Minibinder replacements against a SpoU class methylase

A binder at this site has to cover nonpolar side chains on the target's helices while accommodating nearby charges and loops rich in asparagine, glutamine and serine. Burying nonpolar surface is generally favorable, but polar groups that lose their water need new partners. The target is a SpoU class tRNA/rRNA methylase from Mycoplasmatota, and the binder is an 89-residue minibinder that meets it with two helices.

Target sequence: MKLYLSGKNSIREAIENKVEIKKIFLINKKDYESIYKDIIVEYTNLQTLNELVKTNHQNIVAELKEFNYFSLENIIKDKADKVLILDHIQDSFNFGSILRSANAFGWNYIIIPSKRSVEINDVALKVSSGGFYNVKIIKIDSLIVAINFLKEHGFWIYGSMLDENSFEIKNAPINFPIGLIIGNEHSGLSKTMINSLDVKVKIMMSGTVQSLNAAVATGILLHDLSKKSR

Starting binder sequence: NEELRERRRLLRLAKALYEEFIEEGRGFIAQDREYLAEIRARGSDSSDDPEQAEADAELEAYLLEEIAYTEAQVASDKAQLAEVKRLLQ

In silico complex, binder last:
């Protein structure tokens, strides 16, 4: 599947992080940079760029050599100890922010459902700022299948919710390997996802839990649940 | 006292995350405005190519909408940050 990355800064970061780029589309010769020296550069026009990405491309678009989703088996082969499961995140900015936080805190496997979910696009890649280079994305038809696979391989499944059985985050037992489920921005965790949890956690900031931006709440969870000792 | 100390820790973490997201949003807005200026400056160079002019007009409308959307997100994060800062005092 062809994947396009747009914008000078995103493309420079990709090259510096050794992302394989098939070619770079430029409009203006003044925008050529010496960092492109080993990459095929094609000069084109604005109409062609607008058809490729139809977003903010800053007169430059890179076609990545290959983008491949990973499989559940890769989690086990890589001996990953932290896996993030997104229960129908649909906002590309939230997805990009989550990718960035996941990379920053060592959550290198991210599972998304194939339907009614955000997909990898240029907005999410741009917002993730370098984060997408170190994360491995698994697209799957059924999150329950993914969760059962993880449990069969010794993963403890965590989720954030308020109920009588939820631990405040500081008191939650942290068991590795860990899978963390993040719920939809508006509806939270589905009932099916709630029923799959081994450990429920909550974030208590002021006596009321309301008002956190979903990406901020996720960042707190990823940070605190990644610690093997504290 | 231990409960209060934990809540302040979480508020400080939230503060740092909101500050980071606001700074990133400002950067994206600046990039979009720079690109919009480039398109507007190059509009006269593409005046004899109707397809280019139409593509540029559609892209300008898109960039204006993206800027407005990102500005709204930054404003929301700033309001949340202000509340977090109030709770930390």
């Amino acid at each position: 599947m062809k994947l396009y990355l747009s914008g000078k800064n995103s493309i420079r970061e990709a090259i510096e992080n050794k992302v394989e780029i098939k070619k770079i589309f430029l409009i203006n010769k003044k925008d050529y940079e010496s960092i492109y020296k080993d990459i095929i550069v094609e000069y084109t026009n604005l109409q062609t760029l607008n058809e490729l990405v139809k977003t903010n491309h800053q007169n430059i678009v890179a076609e990545l050599k290959e983008f491949n989703y990973f499989s559940l088996e890769n989690i086990i082969k890589d001996k990953a100890d932290k896996v993030l499961i997104l229960d129908h995140i649909q906002d590309s900015f939230n997805f990009g922010s989550i990718l960035r936080s996941a990379n920053a805190f060592g959550w290198n496997y991210i599972i998304i459902p194939s339907k009614r979910s955000v997909e990898i696009n240029d907005v999410a890649l741009k917002v993730s700022s370098g984060g997408f280079y170190n994360v491995k994305i698994i697209k799957i038809d059924s999150l329950i299948v993914a969760i059962n696979f993880l449990k069969e391989h010794g993963f403890w499944i965590y989720g954030s919710m308020l109920d009588e059985n939820s631990f405040e985050i500081k008191n939650a037992p942290i068991n590795f390997p860990i899978g963390l489920i993040i719920g939809n921005e508006h509806s939270g965790l589905s009932k099916t996802m709630i029923n799959s949890l081994d450990v429920k956690v909550k974030i208590m900031m002021s006596g009321t839990v309301q008002s956190l931006n979903a990406a901020v709440a996720t960042g707190i969870l990823l940070h605190d649940l990644s610690k093997k000792s504290r | 006292n231990e409960e209060l100390r934990e809540r302040r820790r979480l508020l400080r973490l939230a503060k740092a995350l909101y500050e980071e997201f606001i700074e990133e949003g400002r950067g994206f807005i600046a990039q979009d405005r720079e690109y919009l200026a480039e398109i507007r400056a190059r509009g006269s160079d593409s005046s004899d190519d109707p397809e280019q002019a139409e593509a540029d007009a559609e892209l300008e409308a898109y960039l204006l909408e993206e800027i407005a959307y990102t500005e709204a997100q930054v404003a929301s994060d700033k309001a949340q940050l202000a509340e977090v800062k109030r709770l930390l005092q």

All structures and binding effects here are computed estimates, which only experiments could confirm. Each design is built on and compared with the reference, the best design so far, which is initially the starting binder. Replacements are always in the binder.

Design 1 is R7K, in the first helix, where the arginine rests against target loop residue S206. Predicted binding is about the same, and the reference stays. The lysine lies against target M205 instead. Both side chains are long, flexible and positive, which may explain why they are interchangeable here.

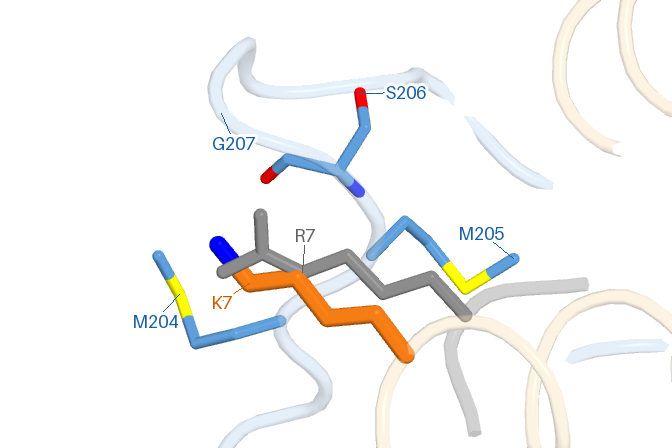
R7K beside target M204, M205 and S206, with the old side chain gray, the new one orange and target residues blue. Here and below, any dashes link polar atoms that lie close in one sampled model; the discussion ignores those that don't recur across predictions.

Design 2 is E24Q/Y62M. E24, in the first helix, forms a salt bridge with target R100, while Y62, in the second, only grazes target K54, N56 and V123. The pair is predicted to improve binding and becomes the reference. Q24 hydrogen bonds to target R100 and the backbone of V127. M62 settles against target N56, H57 and Q58, with its backbone hydrogen bonded to N56. An amide can donate as well as accept hydrogen bonds, and flexible methionine may follow a loop better than a rigid ring does, so either replacement could be responsible.

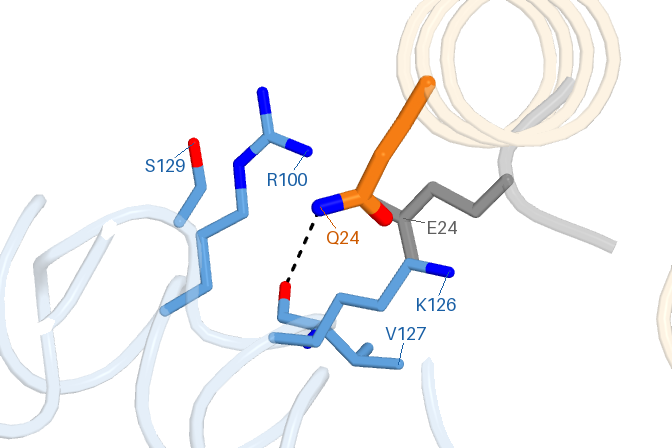
E24Q with target R100, K126, V127 and S129.

Design 3 makes L17I at a first-helix leucine that touches target V216 and G219. It is expected to be a weaker binder and is set aside. Isoleucine keeps both partners, and binder D32 and Y35 even gain hydrogen bonds to target N56 and N59, so the contacts do not explain the result.

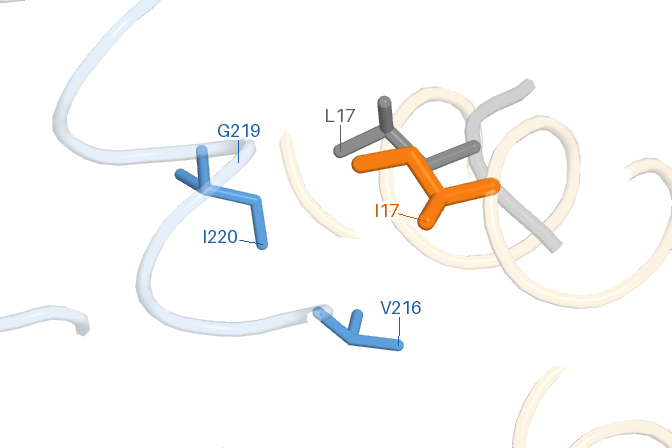
L17I with target V216, G219 and I220.

Design 4 combines A14W/F28T/D32L along the first helix. A14 sits just within reach of target M205, V216 and I220, F28 lies on target K126 and V127, and D32 hydrogen bonds to target N9. The predicted effect is negative. The binder adopts a different pose, with W14 against target T55 and N56, and both T28 and L32 against target V216. Tryptophan may be too large for the alanine's space, though the other replacements could also drive the move.

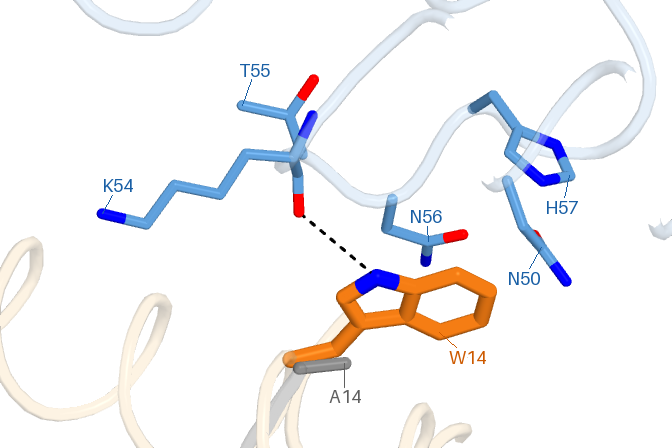
A14W near target K54, T55, N56 and H57, with the earlier binder superposed on the new pose.

Design 5 is A14K/Q24N, changing the alanine near target M205, V216 and I220 and the glutamine that links target R100 and V127. It is predicted to bind far worse. No reliable placement of the binder emerges, so there are no new contacts to read. Plausibly lysine brings charge into a nonpolar area, or the shorter asparagine cannot span the glutamine's partners.

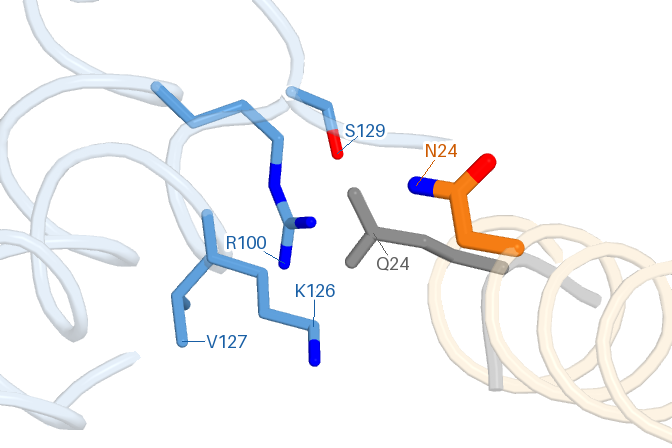
Q24N with target R100, K126, V127 and S129.

Design 6 carries L13S/I39H, both in the first helix. L13 leans on target I220 and H223, and I39 brushes target D31. The pair is predicted to impair binding severely, and the pose becomes uncertain. Losing leucine's nonpolar bulk seems the likelier cause, given how little I39 touches, but neither change is tested alone.

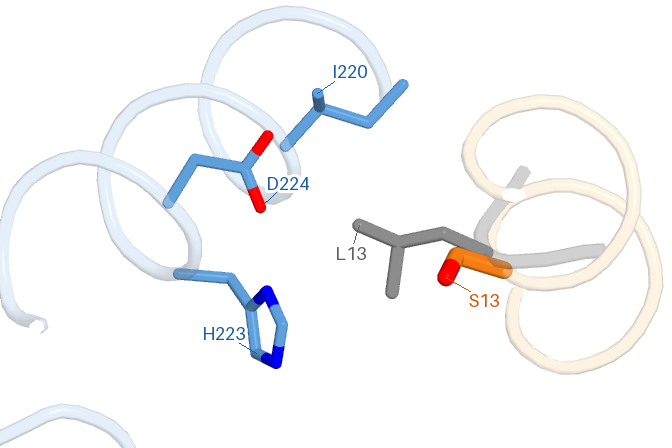
L13S near target I220, H223 and D224, with the variant superposed on the earlier pose.

Design 7 is F21H/E83Y. F21, in the first helix, covers target S97, A215 and V216, whereas E83, in the second, has no consistent partner. A much weaker binder is expected. H21 only skims target S97, N213 and A215, and binder L87 leaves target S206. Y83 gains a hydrogen bond to target Q210, which apparently cannot offset putting a smaller, more polar ring on a largely nonpolar patch.

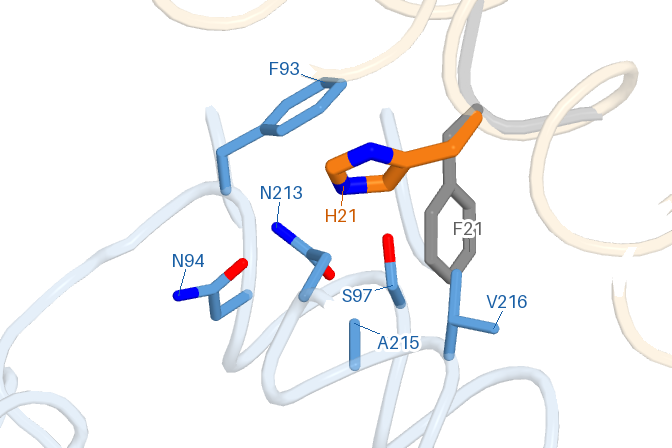
F21H with target F93, S97, N213, A215 and V216.

Design 8 makes L17V at the leucine lying over target V216 and G219. The predicted effect is strongly negative. Valine retains V216 but no longer reaches G219. Because glycine has no side chain, the binder probably needs a longer residue to fill the space above it.

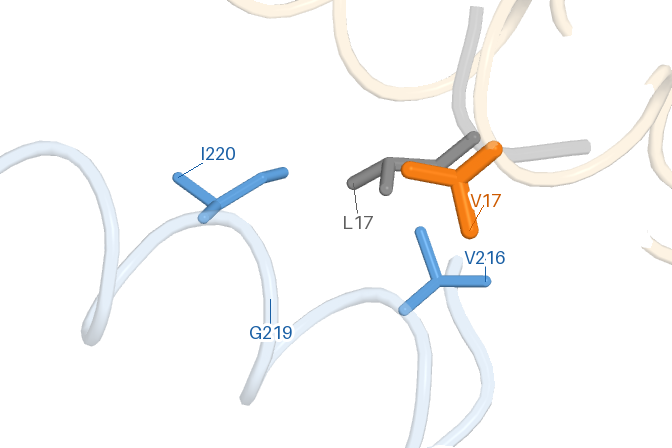
L17V with target V216, G219 and I220.

Design 9 is F28I/D32L/Q80E. F28 contacts target K126 and V127, D32 bonds to target N9, and Q80, in the second helix, lightly meets target S211. This design is predicted to bind much worse. The new side chains make only glancing contacts, I28 with target K126, L32 with Q58 and E80 with N213, although binder L10 picks up target I169. Loss of the broad aromatic face at position 28 is one possible cause among the three changes.

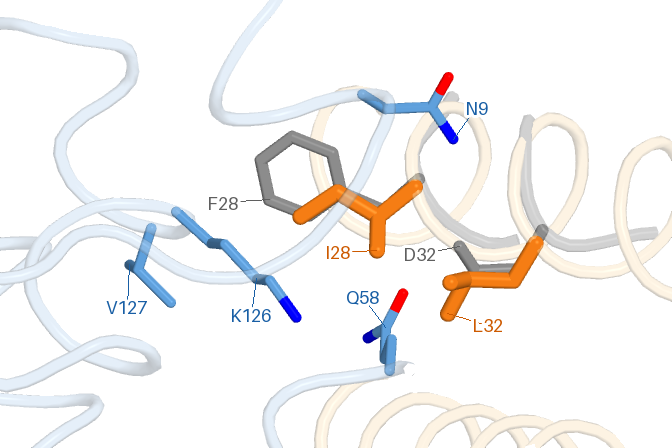
F28I and D32L with target N9, Q58, K126 and V127.

Design 10 combines Y18L/F28T/A55K. Y18, in the first helix, touches target V216 and N213 and bonds to the N213 backbone. F28 covers target K126 and V127. A55, in the second helix, touches target I27 and bonds through its backbone to target N59. The combination is predicted to impair binding, so design 2 remains the reference. The pose shifts: L18 keeps V216, T28 has no lasting partner, and K55 bonds to target Q47. Contacts form elsewhere, but binder E20 and F21 lose their close fit against target R100 and S97, suggesting that the first helix is less well seated.

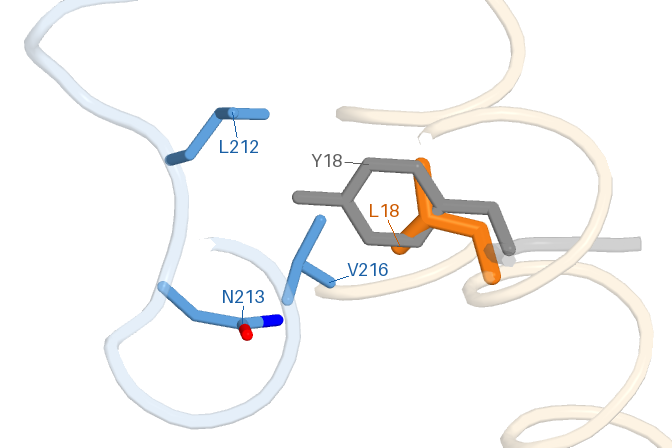
Y18L with target L212, N213 and V216.

Design 11 makes E66F in the second helix, where the glutamate has only marginal contact with target Q58 and K126. It is expected to be a stronger binder and becomes the reference. F66 itself only brushes target F93, V123 and K126, but binder Q31 and D32 gain hydrogen bonds to target N56, and binder Y35 meets target H57. The benefit may be indirect, through better seating against that loop.

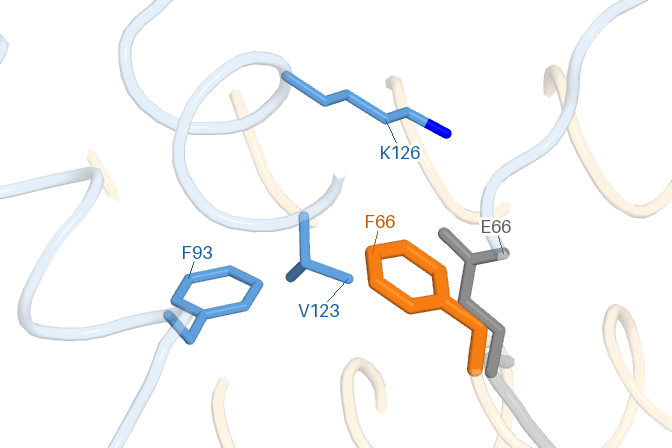
E66F near target F93, V123 and K126, with the earlier binder superposed on the new pose.

Design 12 is R7L, at an arginine that now touches target M205 and S206. Predicted binding is essentially unchanged, and the replacement is not kept. Leucine contacts M205 alone. Together with the lysine result, this suggests that position 7 needs neither arginine's shape nor its charge.

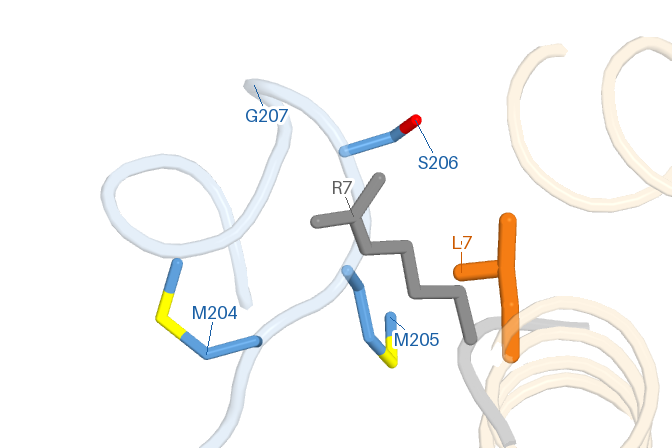
R7L with target M204, M205, S206 and G207.

Design 13 carries Q31R/Y35R in the first helix. The Q31 backbone bonds to target N56, while Y35 lies along target N56, H57, Q58 and N59 and hydrogen bonds to N59. The predicted effect is large and negative. R31 forms a salt bridge with target E13 and touches N9, but both arginines sit near positive target K126, and their predecessors' loop contacts disappear. Binder Q24 and D32 also lose hydrogen bonds to target S129 and N56. Charge repulsion and loss of the tyrosine ring probably both contribute.

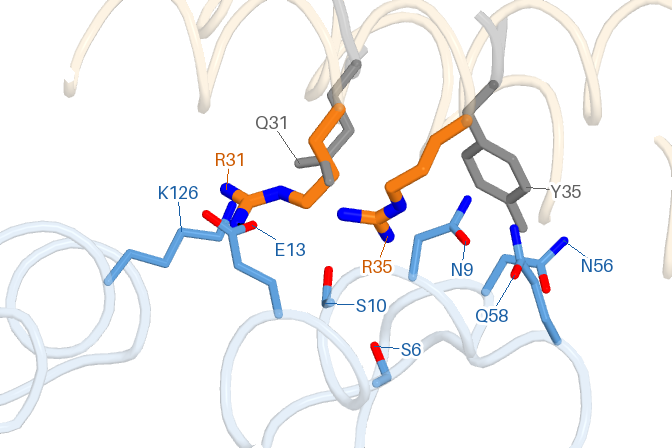
Y35R and Q31R with target N9, E13, N56, Q58 and K126.

Design 14 is R7T/L17I/Y18V. R7 touches target M205 and S206, L17 touches target V216 and G219, and Y18 lies against target V216 and N213, bonding to the latter's backbone. The design is predicted to bind better and becomes the reference. T7 keeps both partners and adds a hydrogen bond to the S206 backbone, I17 additionally reaches target I220, and V18 retains V216. Binder Q80 now touches target L212 and bonds to the N213 backbone, as the tyrosine did. Since L17I alone is unfavorable in design 3, its effect seems to depend on its surroundings. A smaller neighbor at 18 may let the helix settle differently, but no single replacement can take the credit.

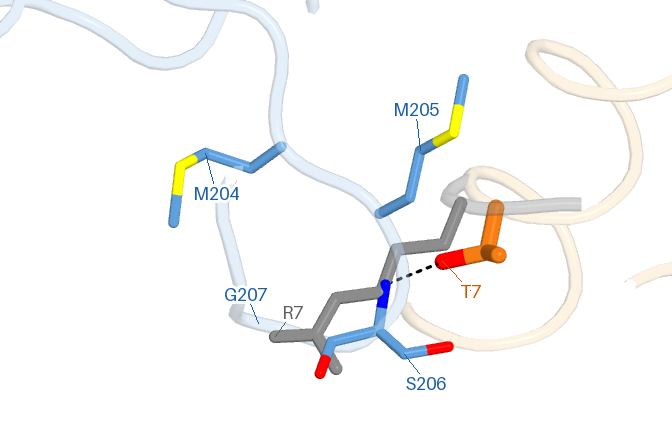
R7T with target M204, M205, S206 and G207.

Design 15 makes F28I/L59V. F28 rests on target K126 and V127, and L59, in the second helix, on target L46, N50 and H57. A weaker binder is expected. I28 holds only V127, V59 scarcely reaches N50, and binder E51 and A55 lose contacts with the target helix bearing Q47 and N50. Both new side chains are smaller and branch close to the backbone, so lost reach may outweigh gains such as binder T70 meeting target F93.

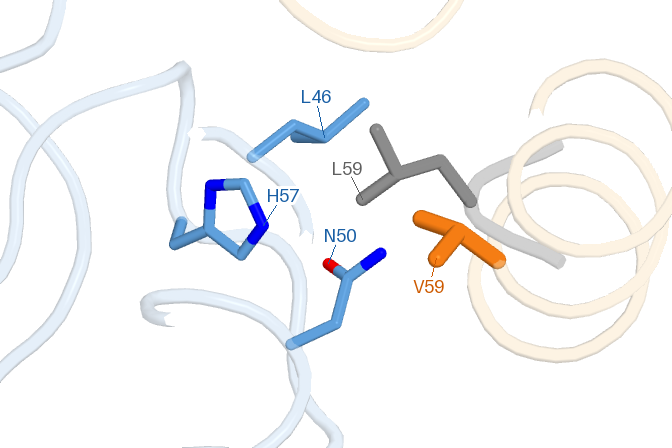
L59V with target L46, N50 and H57.

Design 16 combines L13P/D32R/L59E. L13 contacts target I220 and H223, D32 bonds to target N56 and pairs with K126, and L59 contacts target L46, N50 and H57. These replacements are predicted to impair binding greatly, leaving no dependable pose. Each is chemically suspect: proline disrupts helices, arginine reverses the charge facing K126, and glutamate puts a charge where leucine was making nonpolar contact.

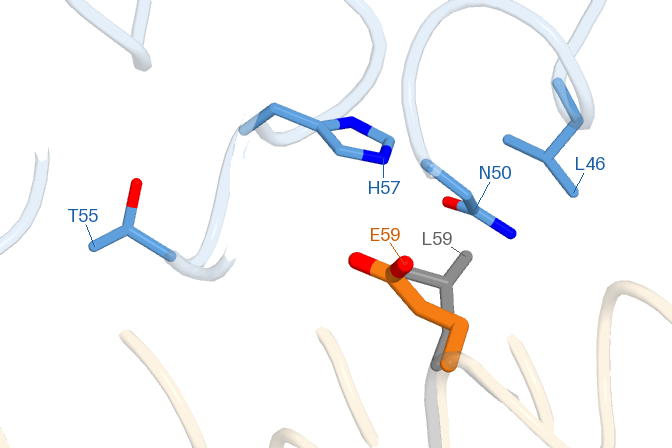
L59E near target L46, N50, T55 and H57, with the variant superposed on the earlier pose.

Design 17 is L11I/I17V in the first helix. L11 touches target M205, and I17 spans target V216, G219 and I220. It is predicted to bind far worse. I11 still meets M205, but V17 keeps only V216, and binder T7 loses its hold on target S206. New nonpolar contacts elsewhere do not appear to compensate. The resemblance to design 8 points to valine being too short at position 17.

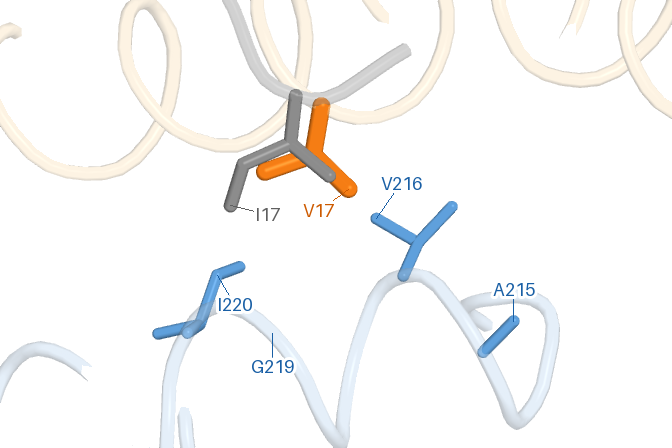
I17V with target A215, V216, G219 and I220.

Design 18 carries E6Q/V18W. E6, early in the first helix, lies against target K170 and near the like charge of D224, while V18 touches target V216. The result is expected to be a much weaker binder, and its position on the target is unresolved. Tryptophan may crowd the interface, even though tyrosine fits there in earlier designs, but an effect of E6Q cannot be excluded.

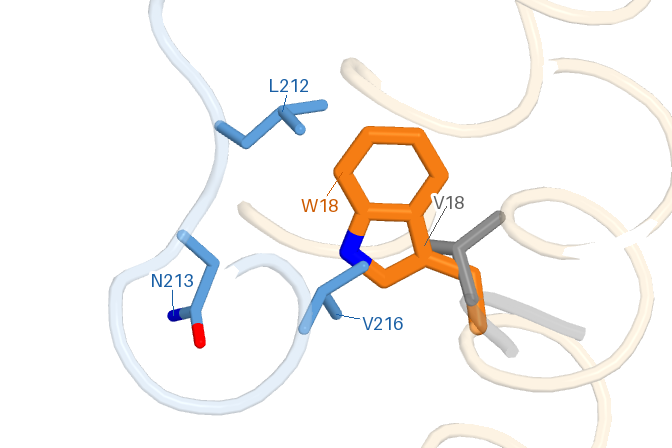
V18W with target L212, N213 and V216.

The best design overall is design 14, which carries R7T/L17I/Y18V/E24Q/Y62M/E66F. It is predicted to bind far better than the starting binder, and its interface is modelled with confidence.

Final binder sequence: NEELRETRRLLRLAKAIVEEFIEQGRGFIAQDREYLAEIRARGSDSSDDPEQAEADAELEAMLLEFIAYTEAQVASDKAQLAEVKRLLQ

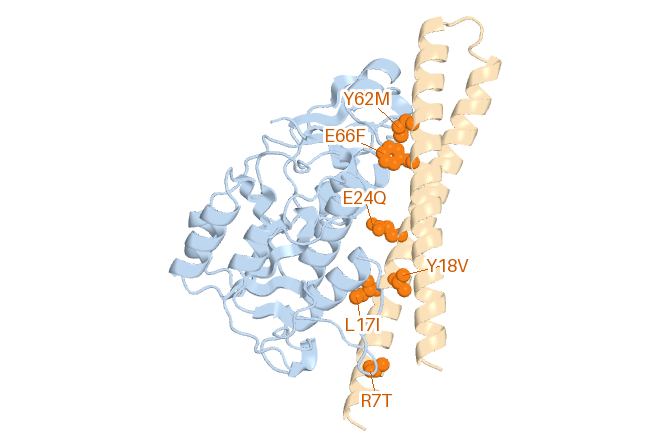
The final complex, with the target pale blue, the binder pale orange and side chains that differ from the start as orange spheres.

The predictions favor a nonpolar stripe on the binder's first helix, with L10 and L11 on target M205, L13 on I220 and H223, and I17, V18 and F21 around V216. Position 17 appears to need the reach of leucine or isoleucine, with isoleucine favored only in the design that also has T7 and V18. Polar binder residues flank the stripe: T7 bonds to the target S206 backbone, R9 pairs with target D224, E20 with R100 and D32 with K126, while the Q24 amide links target R100, V127 and S129.

Farther along, the favored designs keep aromatic rings at binder position 28, over target K126 and V127, and at 35, along the target loop from N56 to N59. The second helix supplies large nonpolar side chains, with L59 against target L46, N50 and H57, and M62 and F66 ending up against target K54 and T55. Binder Y69 and Q80 add hydrogen bonds to target D91 and the N213 backbone.

The predictions most directly disfavor valine at binder position 17. Less certainly, because the replacements come in combinations, they argue against polar residues at 13 and 21, proline within the first helix, bulky residues at 14, tryptophan at 18, shorter side chains at 24, 28 and 59, and added positive charge near target K126.